Residue replacements in a minibinder for a clostridial CxxC motif-containing protein

The target, a CxxC motif-containing protein from Clostridia (possibly one domain of it): MIEKKTIICIGCPKGCSIKISHDGGSIQDISGYTCKKGLEYAQNELISPKRILTSTIKIKNGDPPLLPVKTKDAISKGKIFDCMKEICKIELQAPVALGTIVKSNIGGTGVDLVATNNISVKYAQLV

The starting binder, 80 residues long: SPKEALRKFVEENEPELREMAEEAGINADAFLKKLRKAIEEGDFDEALLLINQAFRKTYGSPVAERAHELKDAFFNAYEN

Co-folded model of the target and the binder:
């Protein structure tokens, strides 16, 4: 059965509306793109959707008491739940440096979860 | 079921979900529409991605800790 899907390319400022005709994942036609990046975006989205996961983690004695984190690279969308399951169990103590690997191989993805900011110890609550 | 738990969570927490979206600089109606769509389609990975990415944008604001707690509550509703 031929199905049609329209996606918006975010690879360039034009925001092209890309139309994809496919049959069970087999691409029959792609139109509406104006650049190679738009074509590649549409093909990758249909075959292997990947996402950068960003989140926050509570951090003990931190100022602020939250650590922003992200996956170092895009991960399979089907792994988001597994990653969040691990993220919710992480307990951290300030200080934490920008770029610190918070969890290696998050969710079994082969990708590391890293800190995206420096978090200092909250001076009044040192333990 | 995860779908029913998340549907209930969104209904019960809609005002706060709207507030967090607005603090994140996101259109609250569009955010809730996308979130509900993902839940009804059973695309729970997308639902988790949407709420985490949206609420991460509140980082550095006065509501960031509340947004974090709401995001965790959403995940816990999915788990149970």

The target site comprises a helical stretch from K77 to C88, strands that include T54 to K58 and L66 to P68, and loops bearing R51 to L53, P64, P65, T116, N117 and I119. The binder faces it with helices 3 and 4 and neighboring loops. All structures and binding outcomes here are predicted, and none is measured. Each mutant is built on and compared with the incumbent, the best design so far.

1. In simulations of the complex, the Y59K mutant is predicted to bind far less favorably than the starting design. The binder's loop residue Y59 rests against target P64, L66 and P68 and hydrogen-bonds to the L66 backbone. Lysine yields no reliable binding pose, perhaps because a flexible, charged chain is a poor substitute for a ring on this nonpolar patch.

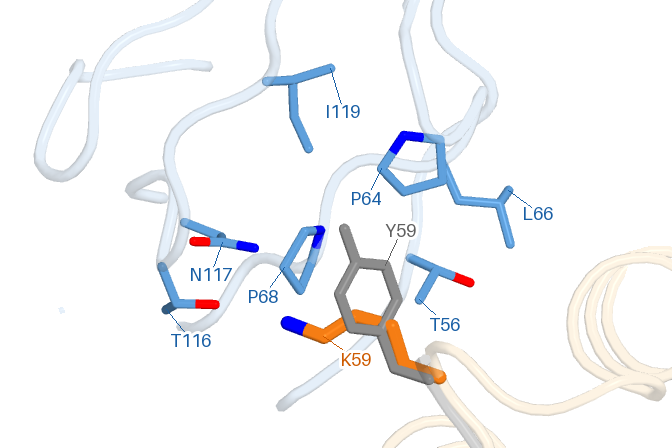
Y59K, laid onto the earlier pose near target P64, L66 and P68, with the old side chain gray, the new one orange and target residues blue. Throughout, dashed lines are the polar contacts of just the one model drawn; the text follows the consensus of the predictions, so the two can differ.

2. When A64F is introduced, predicted affinity falls sharply. The alanine, in binder helix 4, only grazes target L66. With phenylalanine the complex cannot be modelled confidently, which suggests too little room for a ring.

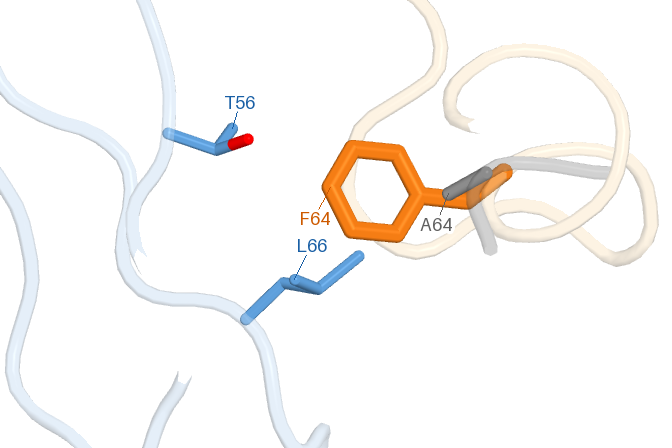
A64F with target T56 and L66.

3. With A64V in place, the binder is predicted to underperform the incumbent badly. Valine grazes target L66 just as alanine does, but binder N52 loses target M84 and binder H68 loses target I57, while helix 3 gains contacts with target I80 and F81. Even modest added bulk may shift the binder, and β-branching also suits a helix less well.

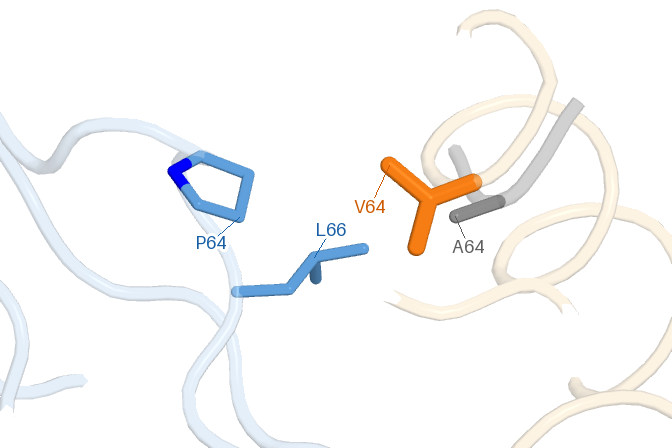
A64V with target P64 and L66.

4. The Y59F mutant is computed to bind about as favorably as the incumbent and is not retained. Without the hydroxyl, the hydrogen bond to target L66 disappears, but the ring keeps its packing partners and adds target N117 and I119. Wider packing plausibly offsets the lost bond.

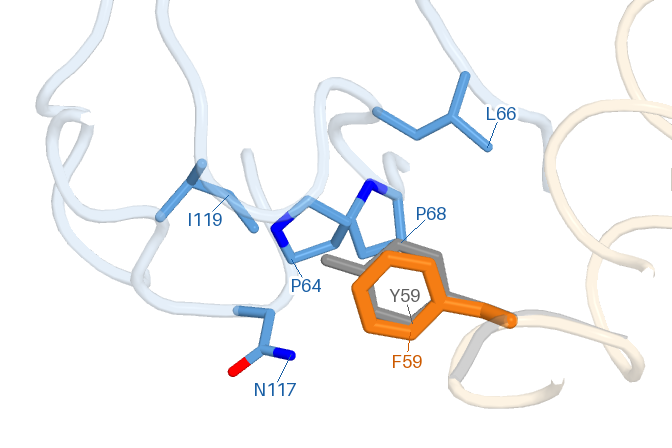
Y59F near target P64, L66, P68, N117 and I119, with the old binder laid onto the new pose.

5. When D72E goes into helix 4, computed affinity roughly holds, and the incumbent stays. Aspartate only brushes target C88, and glutamate finds no lasting partner. Exchanging acids at this marginal position seems to matter little.

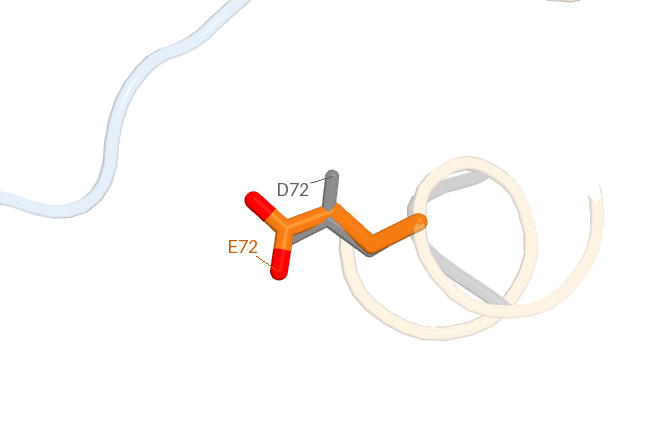
D72E, with the old binder laid onto the new pose and no target residue near enough to draw.

6. With D45T and E69F, the modelled binder falls far short of the incumbent. D45, in helix 3, lies against target K77, G78 and I80 and hydrogen-bonds to the F81 backbone. Threonine still packs there but gives up G78 and that bond, and binder N52 loses its bond to target S55. Position 69, in helix 4, makes no stable contact before or after. The lost bonds may contribute, but the replacements' effects cannot be separated.

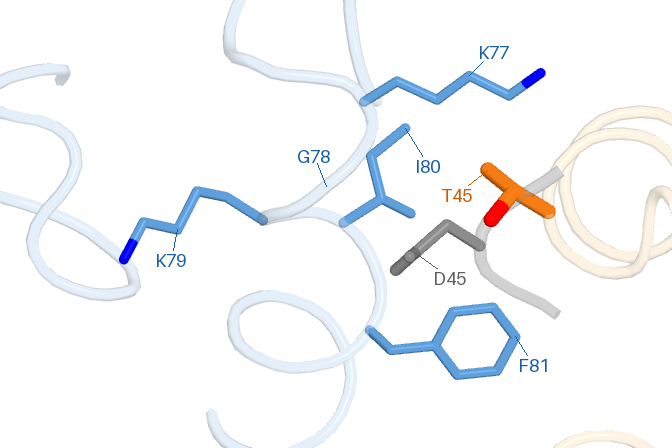
D45T with target K77, G78, I80 and F81.

7. The mutant carrying E65R and K71F, both in helix 4, is predicted to bind much less favorably. E65 lies against target P65 and L66, whereas arginine scarcely reaches P65. Phenylalanine at 71 meets target M84 but cannot make the lysine's hydrogen bond to the target T56 backbone. Either loss could be responsible.

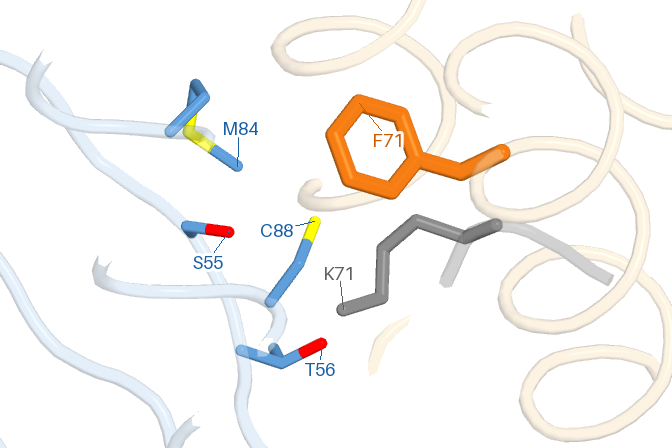
K71F with target S55, T56 and M84.

8. When Y59S and E69D are combined, predicted affinity falls. Serine is too short to keep the tyrosine's contacts, and binder R56 also leaves target P68. D69 forms a salt bridge with target K58 that glutamate did not. The vacated proline-rich patch probably costs more than the new ion pair returns.

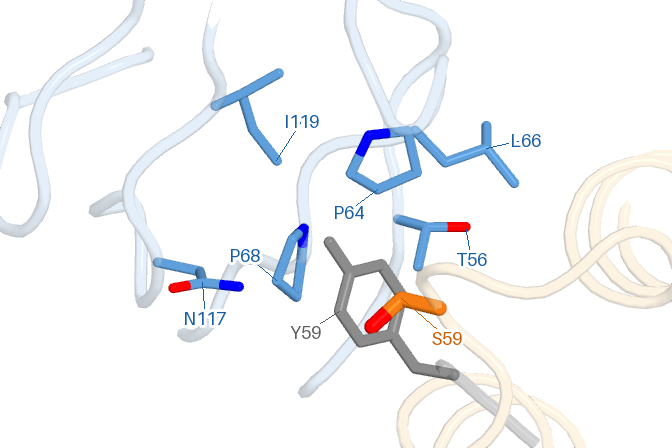
Y59S with target P64, L66 and P68.

9. With L49I and N52Q in helix 3, the binder is expected to underperform the incumbent. Isoleucine keeps the leucine's contact with target R51 but trades L53 for K77 and I80. N52 hydrogen-bonds to target S55 and touches M84, whereas the longer glutamine only skims L53 and T54. Binder D45 also loses its bond to target F81, so the helix may sit differently.

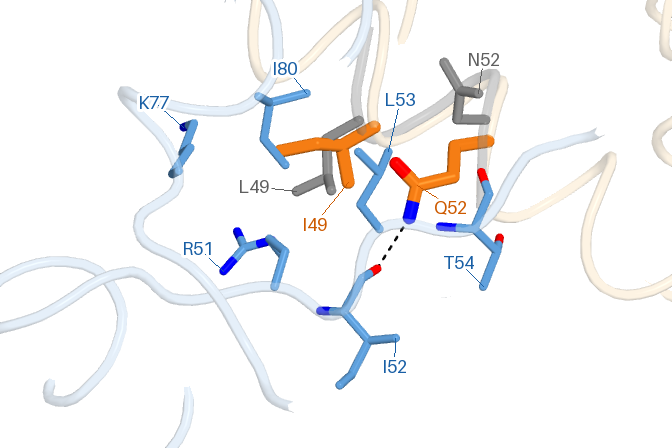
L49I and N52Q near target R51, L53, T54, K77 and I80, with the old binder laid onto the new pose.

10. The Y59W mutant is predicted to bind more favorably and becomes the incumbent. Tryptophan keeps the tyrosine's contacts with target P64, L66 and P68, retains a hydrogen bond to the L66 backbone, and extends to N117 and I119. The large indole, with its NH donor, apparently combines the reach seen for phenylalanine with the bonding of tyrosine.

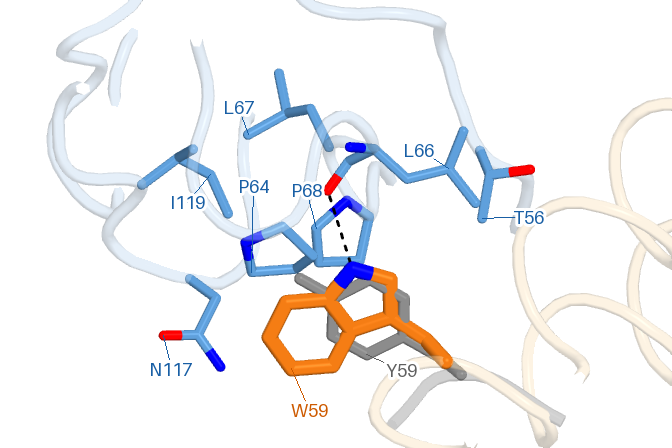
Y59W with target P64, L66, P68, N117 and I119.

11. When E46Y and N52F enter helix 3 of the new incumbent, predicted affinity drops steeply. Tyrosine exchanges the glutamate's salt bridge to target K77 for a hydrogen bond to target Y41. Phenylalanine still touches target S55 and M84 but cannot hydrogen-bond to S55. Binder K71 and D45 also lose bonds, to target S55 and F81 respectively. The rings may disrupt a polar network, though neither is tested alone.

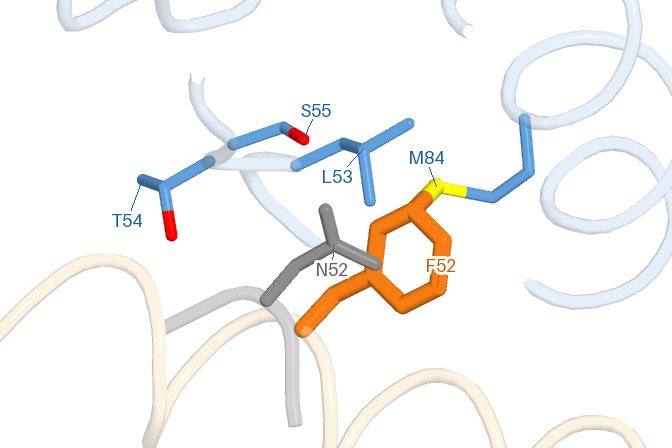
N52F with target S55 and M84.

12. With R56K and Y78W, the binder is predicted to trail the incumbent by a wide margin. R56, in helix 3, spans target T54, S55 and P68 and hydrogen-bonds to T116. Lysine keeps only T54, and binder N52 loses its hold on target S55 and M84. Either ring at 78, in helix 4, touches target F81. This points to the missing guanidinium group without isolating it.

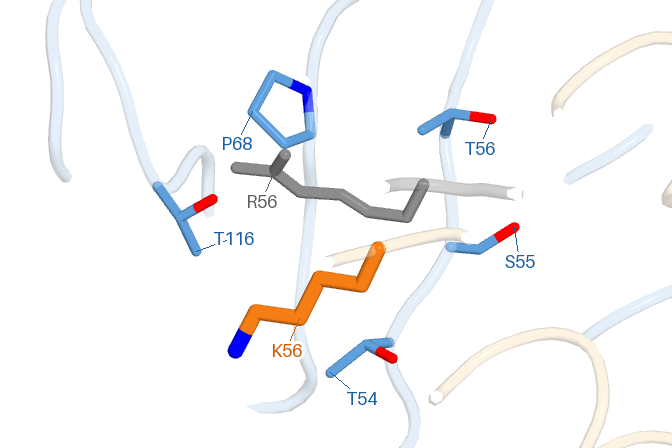
R56K with target T54, S55, P68 and T116.

13. The mutant with L49N and Q53N, both in helix 3, is computed to bind far less favorably. Asparagine at 49 abandons the leucine's packing against target R51 and L53. At 53, the shorter amide loses the glutamine's hydrogen bond to the target I52 backbone and merely grazes T54. Both replacements plausibly loosen the helix from this loop.

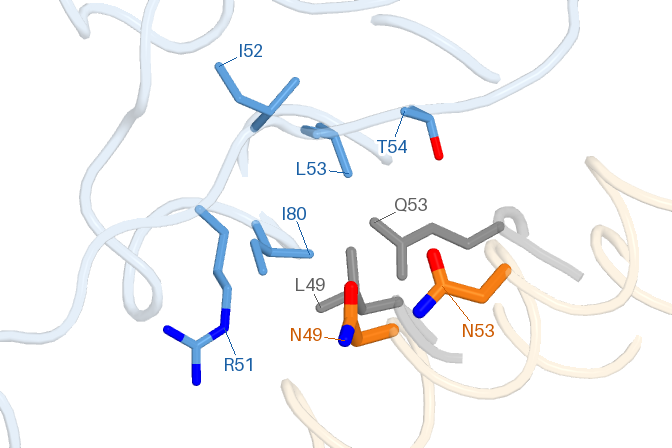
L49N and Q53N with target R51, I52, L53 and T54.

14. When N52S and E69D are introduced, predicted affinity rises, and this mutant becomes the incumbent. Serine keeps the asparagine's hydrogen bond to target S55 and its contact with M84, and adds a bond to the T54 backbone. D69 again pairs with target K58, where glutamate had no steady partner. A small hydroxyl seems to fit this strand better than glutamine or phenylalanine, but the gain belongs to the pair of replacements.

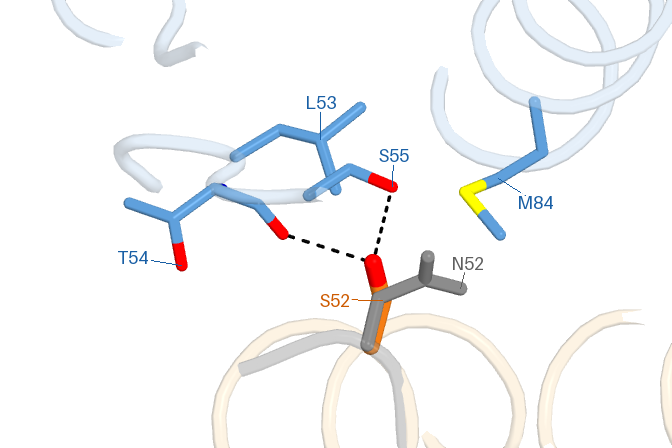
N52S with target T54, S55 and M84.

15. With D45E and E65R, the modelled binder greatly underperforms the incumbent. Glutamate at 45 keeps the charge and touches target K77 and F81, yet loses G78, I80 and the F81 backbone bond. Arginine at 65 leaves target P65 and approaches the like-charged K58, while binder W59 loses its packing on target L66. Both excess length and repulsion may contribute.

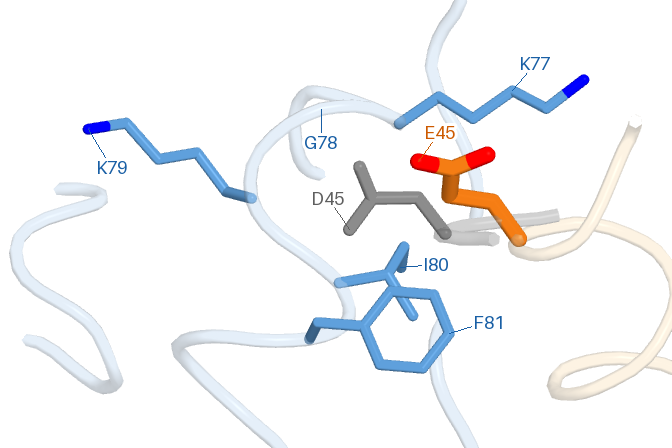
D45E with target K77, G78, I80 and F81.

16. The F44Y mutant is expected to bind about as favorably as the incumbent and is not carried forward. Neither ring at this helix 3 position contacts the target consistently, so the added hydroxyl presumably has little to act on.

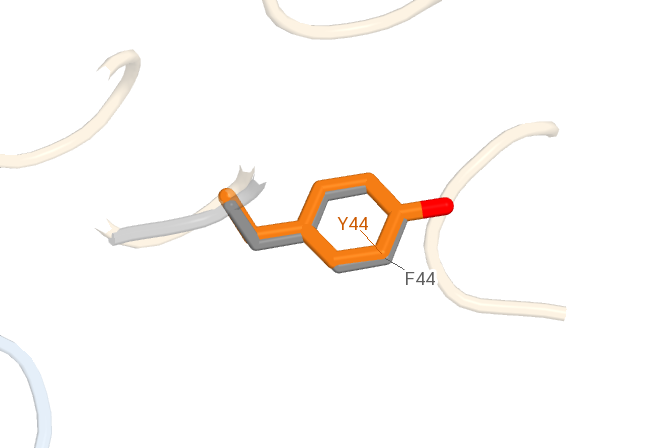
F44Y, with no target residue near enough to draw.

17. When E65R and E79M go into helix 4, predicted affinity falls sharply. Arginine again leaves target P65 for the vicinity of K58, and binder K71 loses target T56 and M84. Methionine at 79, like glutamate, only skims target F81 and K85. Recurring losses make E65R the likelier cause, although it always appears with another replacement.

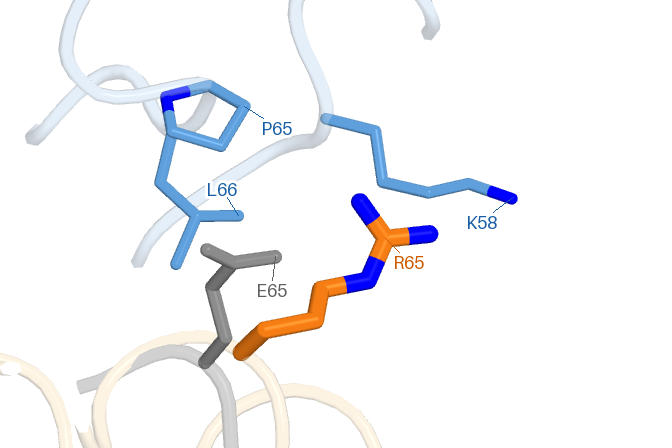
E65R with target K58, P65 and L66.

The best design is mutant 14, which carries N52S, Y59W and E69D. It has a confidently modelled interface and is predicted to bind far better than the starting design.

Its sequence: SPKEALRKFVEENEPELREMAEEAGINADAFLKKLRKAIEEGDFDEALLLISQAFRKTWGSPVAERAHDLKDAFFNAYEN

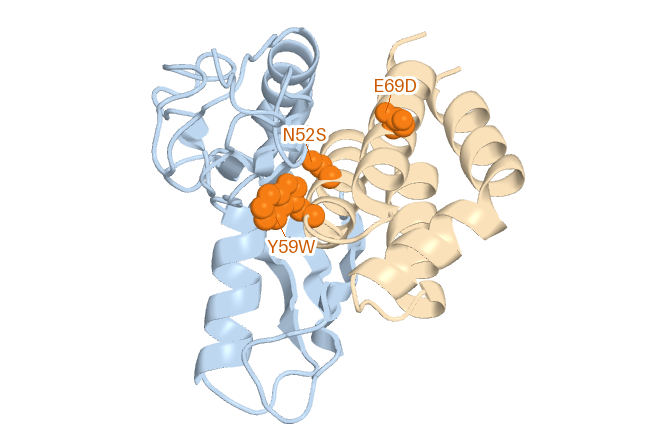
The final complex, with the target pale blue, the binder pale orange and side chains that differ from the start as orange spheres.

The predictions favor a large aromatic at binder position 59, ideally tryptophan, covering target P64, L66, P68, N117 and I119 and bonding to the L66 backbone. Along the target's I52 to T56 stretch they favor hydrogen bonders of suitable length: serine at binder 52, glutamine at 53, and H68 and K71, with R56 reaching target T116.

The favored design also sets acids against the target's basic residues, pairing D43 with K77, E46 with R51 and D69 with K58, while binder D45 bonds to the target F81 backbone. Binder L48, L49, F75 and Y78 supply packing around target L53, I80, F81 and M84, though none is varied alone.

The predictions most directly disfavor lysine at binder 59 and enlarging A64. Paired replacements also argue against serine at 59, longer side chains at 52, arginine at 65 near target K58, and disturbing D45, L49 or R56. Conservative changes at 44 and 72 make little predicted difference.